Client: How can a binder grip a surface that mixes greasy and aromatic side chains with charged groups and polar loops? Covering the greasy parts risks burying polar atoms without partners. My target is endoribonuclease YbeY, and I have a 93-residue minibinder.

Target: MTINLSSDEKYYLSDKLLNDLNKMFKHISSKEGLEDNNVNLRFVSSKEMKELNSHYRGINTDTNVLSFENQDLSKDHTKNIGDIAISYSYVKNEAITQEKNLDDHIMHMFTHGILHILGYDHNNNHQANNMESKEIEFLSKFNIINPYTL

Starting design: LPNVELTDEDKAEIRDAAVRILKEYNGFRALIKLALEDWLEERFGVPWDVLVIPKDNGFIIYVKQLPGGPNSAKLWITIKNDGDEIVATVSDN

This is the structural model for those sequences.
Amino acid sequence: MTINLSSDEKYYLSDKLLNDLNKMFKHISSKEGLEDNNVNLRFVSSKEMKELNSHYRGINTDTNVLSFENQDLSKDHTKNIGDIAISYSYVKNEAITQEKNLDDHIMHMFTHGILHILGYDHNNNHQANNMESKEIEFLSKFNIINPYTL
Amino acid sequence: LPNVELTDEDKAEIRDAAVRILKEYNGFRALIKLALEDWLEERFGVPWDVLVIPKDNGFIIYVKQLPGGPNSAKLWITIKNDGDEIVATVSDN
């Protein structure tokens, strides 16, 4: 398995979702030249996400997903590309509010986190369009509709 | 704030805390850093900076007292996953 999964509480994550997350990571890795790499994925509470967001971003709130790429010299010595934290309750509430399937929304958050680790970002319109186009392409492989048209 | 002088017992305690925290977060670097920095500050009364370096078969964790200087406390913890067992050693060089 190429995803190192953890959580601070027991959240419901179906076997299909876990399998699809692994397939998504393998698919992105193949397309981006990262075969044999691994990633840390943690489902976190609002409290843990607030701690991360406050410490690393200076923003004292919960959020849906944070990524931490392996930027130091250690990435030349390891196949671990970084960390992704997904706030389960925040993402669940977003899915309800946006009338999205929860598992599809989690797949989107994970894909978004991976692309950030790989150096994509969305700080301007050109960067956002490129990153979103990649997300749409990867999600379509899993029959997940374009999340930006909803 | 005065420089912390680490005894051999202190170094072993830091090593054991690093292993415990690493297991708790399953290698999630951002949270290990925060949790170990908090633990070190509680234990020694001064702030610390923690760097978590993943390796193929483990981690190197570097802890240093803040503010840094020639006499500030620092410690390297090498953690290896040897199959079913985690082996950890410390060095202060």

Consultant: The binder approaches that surface with a loop, the helices on either side of it, and its first strand. All structures and binding effects discussed here are computed predictions, not measurements. Each variant edits the binder and is compared with the incumbent, the best design so far.

Client: What about R29H? In the second helix, binder Arg29 packs against and hydrogen-bonds to target Asn70, while its backbone bonds to target Asp83.

Consultant: It scores about level with the start, which remains the incumbent. His29 gives up target Asn70 but keeps the backbone bond and adds packing and a hydrogen bond with Asp83. The exchange seems roughly even.

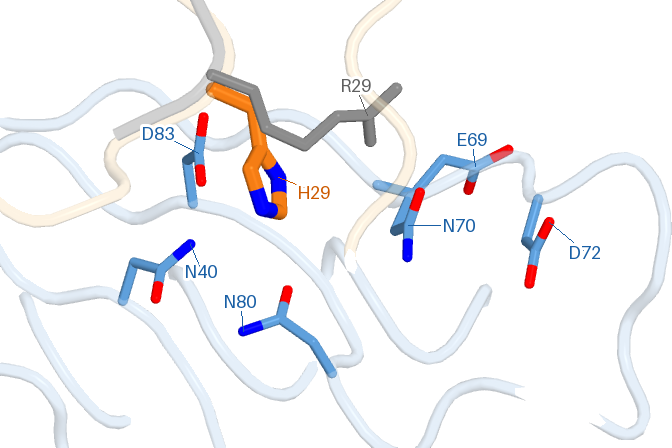
R29H near target Asn70 and Asp83, with the old side chain gray, the new one orange and target residues blue. Dashes in these pictures mark polar contacts in a single prediction; only those that persist from model to model count as bonds in the text.

Client: And F28Y, L31I and L51N? The binder's loop residue Phe28 nestles among target Asn40, Arg42, Asp83, Ile84 and Ala85. Its helical Leu31 meets target Arg42 and Leu52, and its strand residue Leu51 grazes target Asp72.

Consultant: This scores far below the incumbent, with no reliable placement on the target. Tyrosine's hydroxyl may not fit where phenylalanine sits, but any of the edits could be responsible.

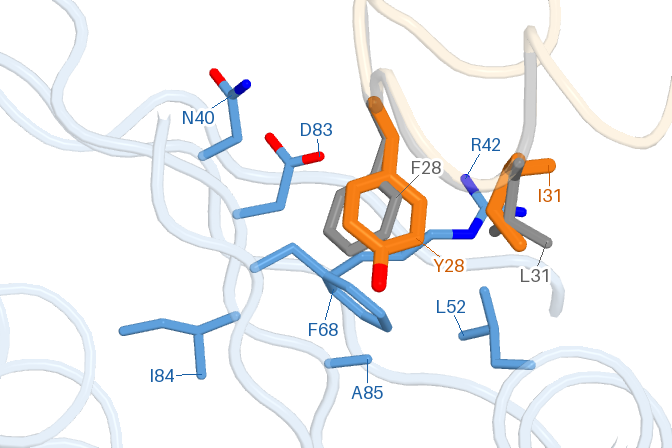
F28Y and L31I laid onto the earlier design's pose, near target Asn40, Arg42, Leu52 and Asp83.

Client: What does Y25W do alone? Binder Tyr25, in the first helix, rests against target Arg42.

Consultant: The modelled interface deteriorates sharply, and the binder's position becomes uncertain. Aromatic character is evidently not enough here. Tryptophan's larger double ring may be the wrong shape.

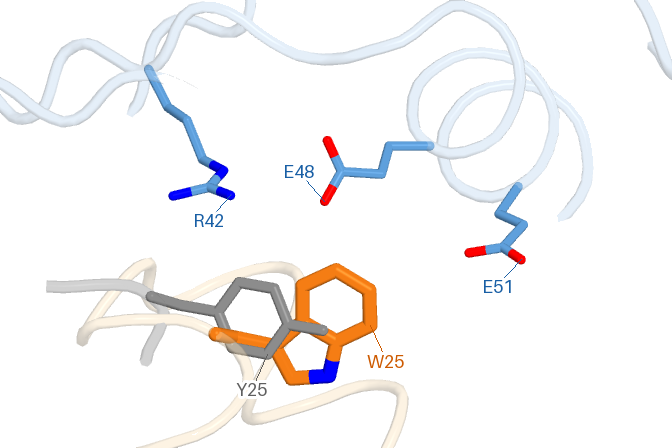
Y25W beside target Arg42, Glu48 and Glu51.

Client: Consider N26Q, L31Y and I53T. Binder Asn26, in the loop, bonds to the backbone of target Leu5 and touches Ser6. Binder Leu31 meets target Arg42 and Leu52, and the binder's strand residue Ile53 touches target Ser74.

Consultant: That variant falls far below the incumbent and yields no dependable complex. A bulky tyrosine might crowd the space beside target Leu52, though its effect is not isolated.

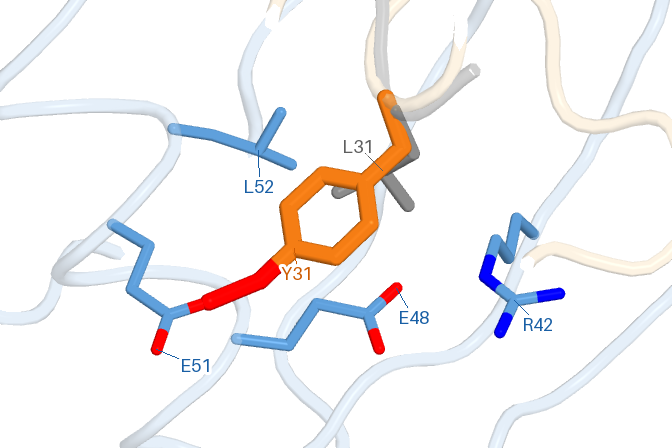
L31Y among target Arg42, Glu48, Glu51 and Leu52.

Client: How about P54S? Binder Pro54, in the first strand, leans on target Thr78.

Consultant: The modelled interface holds steady, so the edit is not kept. Ser54 bonds to target Thr78 through its backbone and touches Asn80, while binder Ile53 reaches target Asp72. Proline appears dispensable, but these new contacts bring no clear gain.

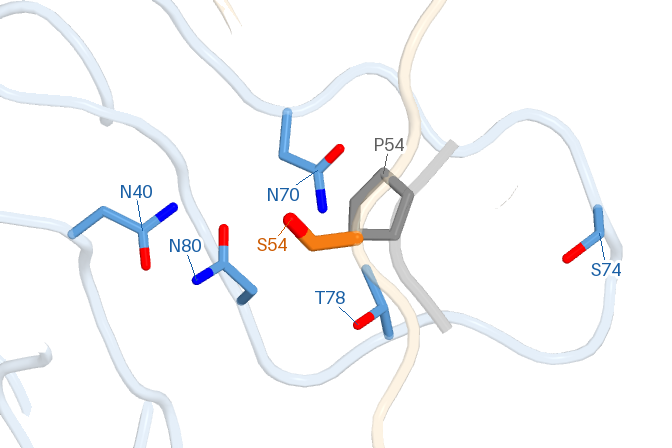
P54S near target Thr78 and Asn80.

Client: What of E37D, L51T and I53Y? Binder Glu37, in the second helix, grazes target His55. Binder Leu51 skims target Asp72, and binder Ile53 touches target Ser74.

Consultant: It ties with the incumbent, more or less, and is set aside. None of the new side chains holds a lasting target contact, although binder Phe28 gains target Phe68. The original contacts probably contribute little in this design.

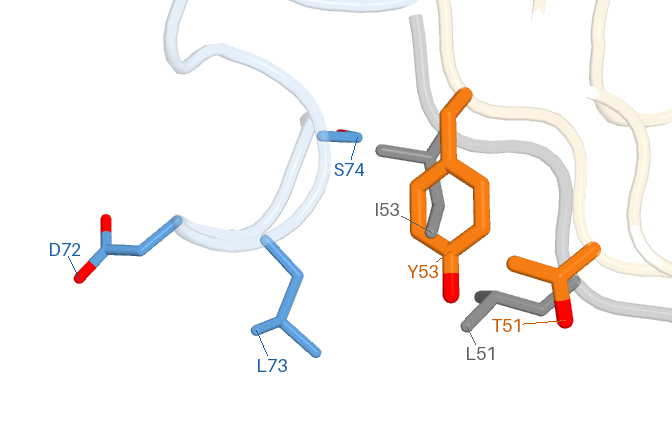
I53Y and L51T beside target Asp72, Leu73 and Ser74.

Client: Take F28L, R29M and V52K. Binder Phe28 sits against the target strands bearing Asn40 and Ile84, binder Arg29 bonds to target Asn70 and Asp83, and the binder's strand residue Val52 has no regular target partner.

Consultant: The result is far below the incumbent, with no trustworthy binding arrangement. Leucine lacks the broad, flat ring, and methionine cannot donate side-chain hydrogen bonds. Either could matter, as could the new charge in the strand.

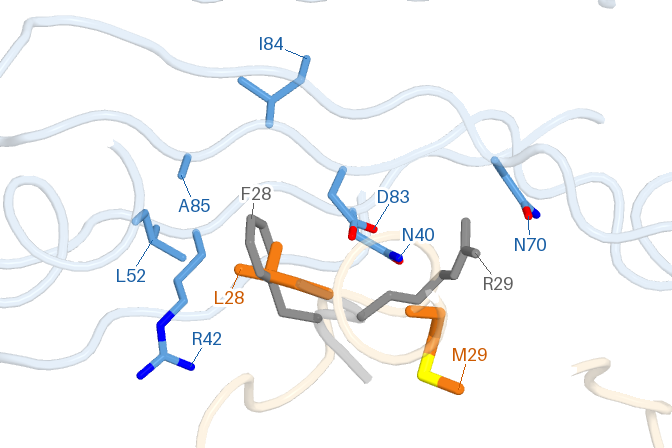
F28L and R29M near target Asn40, Arg42, Asn70 and Asp83.

Client: And E24V, Y25E and N26T, where the first helix enters the loop? Binder Glu24 brushes target Arg42, binder Tyr25 packs against that arginine, and binder Asn26 contacts target Leu5 and Ser6.

Consultant: The modelled interface deteriorates severely, leaving the docking unresolved. Glutamate might seem a natural partner for arginine, but together with Y25W this suggests that tyrosine itself is useful. The accompanying edits leave room for doubt.

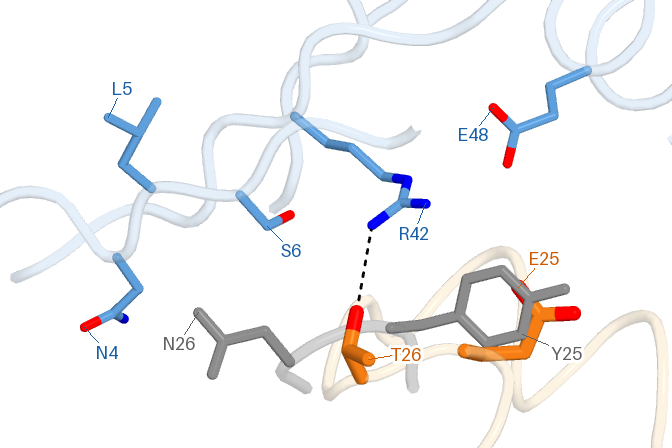
N26T and Y25E near target Leu5, Ser6 and Arg42.

Client: What happens with R29H, W48F and P54Q? Binder Arg29 bonds to target Asn70 and Asp83. In the binder's first strand, Trp48 makes no sustained target contact and Pro54 leans on target Thr78.

Consultant: This scores above the start and becomes the incumbent. His29 hydrogen-bonds to target Asp83 and packs against it, Phe68 and Gly82. Gln54 bonds to target Asn40, touches Asn80, and makes backbone bonds to Asn70 and Thr78. Phe48 stays out of the interface. Binder Lys55 gains a salt bridge to target Asp72, which binder Ile53 also meets, and binder Leu34 trades target Tyr56 for Glu51.

Since R29H alone is neutral, glutamine is a plausible contributor, reaching a polar partner that serine does not. W48F or a joint effect remains possible.

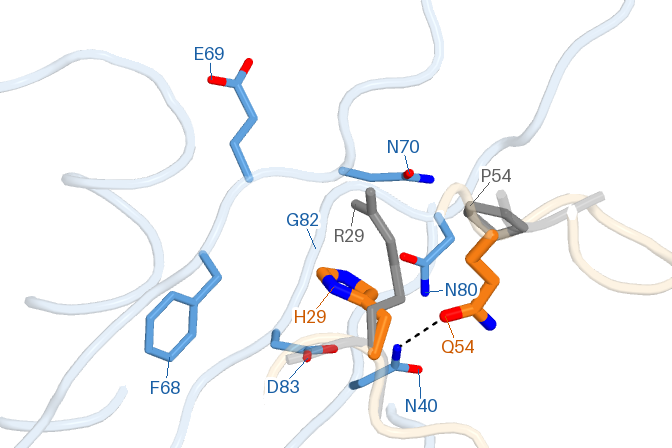
R29H and P54Q among target Asn40, Phe68, Asn70, Asn80 and Asp83.

Client: From there, what about H29E, L34Q and Q54K? Binder His29 engages target Asp83, Phe68 and Gly82. The binder's helical Leu34 lies on target Glu51 and His55, and its Gln54 bonds to target Asn40, Asn70 and Thr78.

Consultant: It scores far below the incumbent, and no convincing complex emerges. Glutamate could be repelled by target Asp83, although the lost leucine packing and glutamine amide are also suspects.

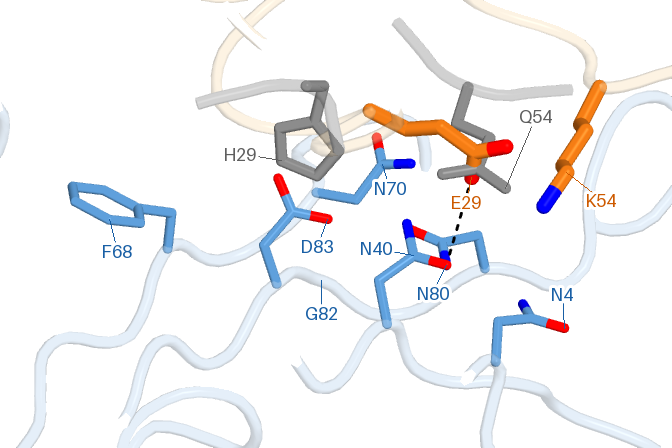
H29E and Q54K near target Asn40, Asn70 and Asp83.

Client: How does K55T fare? Binder Lys55, at the strand's end, has that salt bridge to target Asp72 and a hydrogen bond to Ser74.

Consultant: The modelled interface deteriorates, so lysine stays. Thr55 only brushes target Thr78. Binder His29 also loses a hydrogen bond to target Asp83, and binder Gln54 loses those to target Asn40 and Asn70. Threonine probably lacks the reach and charge needed here.

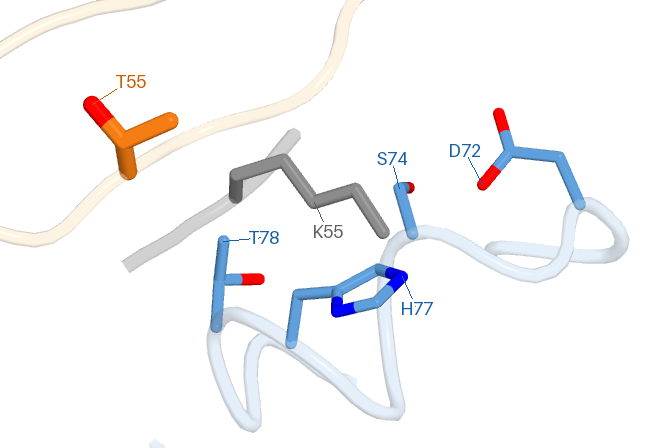
K55T near target Asp72, Ser74 and Thr78.

Client: And its neighbor, D56L? The binder's loop residue Asp56 touches target Thr78 and bonds to the backbone of Lys79.

Consultant: There is little change, and the incumbent stands. Leu56 finds no steady partner, and binder His29 and Gln54 lose the same bonds as with K55T. That suggests K55T suffers mainly from losing lysine's own contacts.

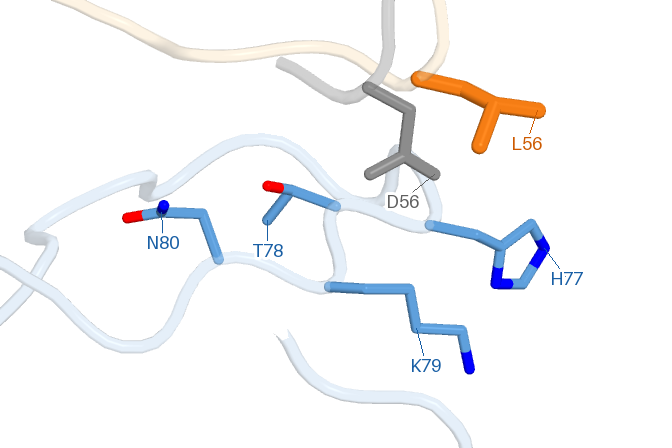
D56L beside target Thr78 and Lys79.

Client: What about K33A? Binder Lys33, in the second helix, lies against target Tyr56.

Consultant: The modelled interface improves, making this the incumbent. Ala33 hardly reaches that tyrosine, so the contacts don't explain the gain. Alanine's preference for helices is one possibility.

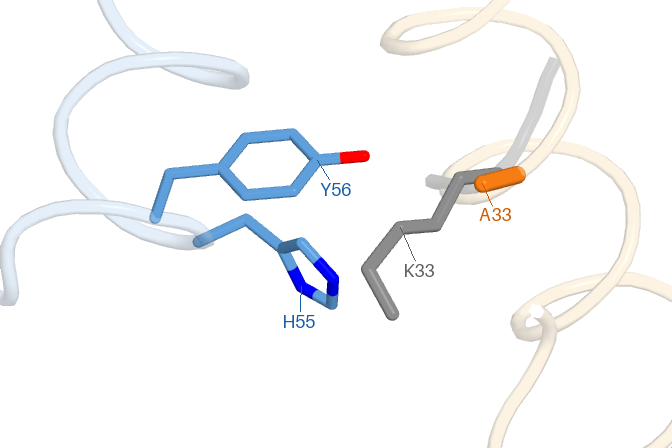
K33A beside target His55 and Tyr56.

Client: Suppose the edit is K55Q. Binder Lys55 still packs against and pairs with target Asp72, and bonds to Ser74.

Consultant: That scores below the incumbent. Gln55 merely skims target His77 and Thr78. A longer neutral side chain also fails to replace lysine, which points toward the positive charge.

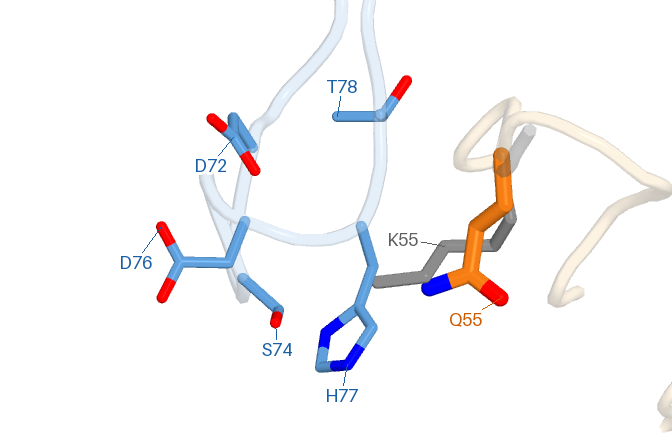
K55Q near target Asp72, Ser74, His77 and Thr78.

Client: And N26D, L31M and S72E? Binder Asn26 now touches target Ser6, binder Leu31 meets target Arg42, Glu48 and Leu52, and the binder's loop residue Ser72 has no stable target contact.

Consultant: This scores above the incumbent and replaces it. Asp26 keeps target Ser6 and adds a salt bridge to Arg42. Met31 lies against target Glu48 and Leu52, while Glu72 remains without a target partner. The new charge pair is an attractive explanation, but no variant tests it alone.

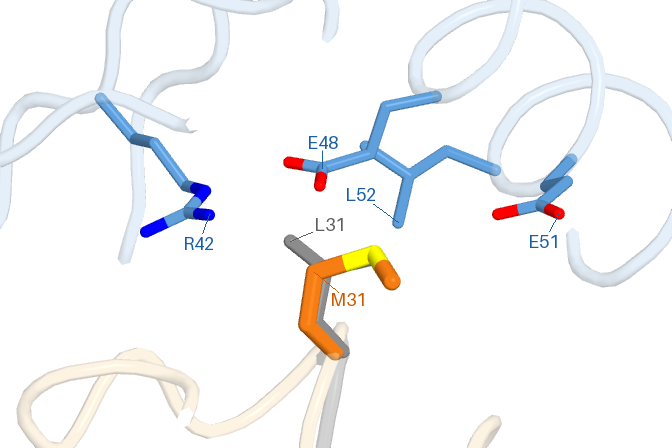
L31M among target Arg42, Glu48, Glu51 and Leu52.

Client: What follows from M31A, Q54K and V87I? Binder Met31 covers target Glu48 and Leu52, and binder Gln54 now bonds to target Asn40, Asn70 and Asn80. Val87, in the binder's fourth strand, has no persistent target contact.

Consultant: The modelled interface deteriorates drastically, with no reliable pose. Alanine may leave a gap, and lysine's side chain cannot accept hydrogen bonds as glutamine's does. Both variants containing Q54K fare badly, but both carry other edits.

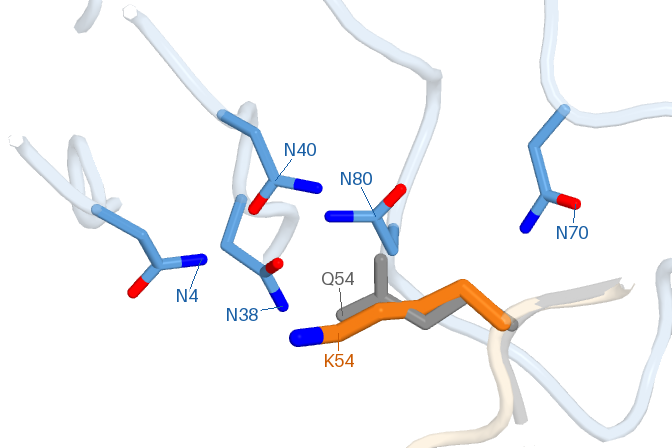
Q54K near target Asn40, Asn70 and Asn80.

Client: How about F28Y, H29N and I53H? Binder Phe28 occupies its patch around target Asn40 and Ile84, binder His29 engages target Phe68 and Asp83, and binder Ile53 rests on target Gln71 and Asp72.

Consultant: It lands far below the incumbent and cannot be placed with confidence. F28Y again accompanies a large drop, consistent with a poorly accommodated hydroxyl, though the other edits may share the blame.

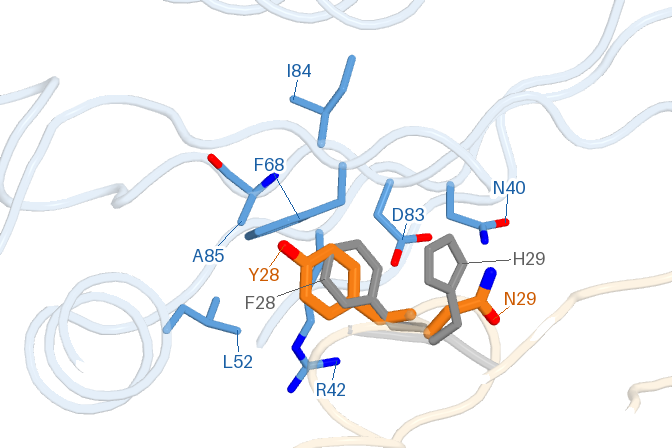
F28Y and H29N among target Asn40, Arg42, Phe68 and Asp83.

Client: Which design is best overall?

Consultant: The one carrying N26D, R29H, L31M, K33A, W48F, P54Q and S72E. It scores far above the start, and its interface is predicted with confidence.

Final design: LPNVELTDEDKAEIRDAAVRILKEYDGFHAMIALALEDWLEERFGVPFDVLVIQKDNGFIIYVKQLPGGPNEAKLWITIKNDGDEIVATVSDN

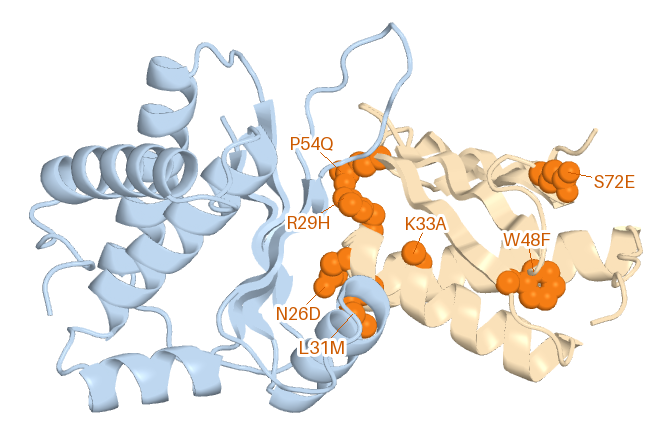
The final complex, with the target pale blue, the binder pale orange and side chains that differ from the start as orange spheres.

Client: So what does this target want from a binder?

Consultant: The predictions favor a close-packed center bordered by matched polar groups. Binder Phe28 lies on the target's strands, binder His29 and the backbone of Ala30 bond to target Asp83, and binder Met31 and Leu34 cover the target's helical patch around Leu52 and His55. Arginine also serves at binder position 29 in the starting design, and alanine is favored over lysine at 33.

Around that center, they favor binder Lys55 opposite target Asp72, glutamine at binder position 54 among the target's asparagines, and binder Asp26 beside target Arg42. Of these, only the lysine has support from single edits. Binder position 56 appears more forgiving.

They disfavor tryptophan at binder position 25 and neutral replacements for Lys55. More tentatively, because the edits come in groups, they argue against replacing binder Phe28, or putting an acid at 29, alanine or tyrosine at 31, or lysine at 54.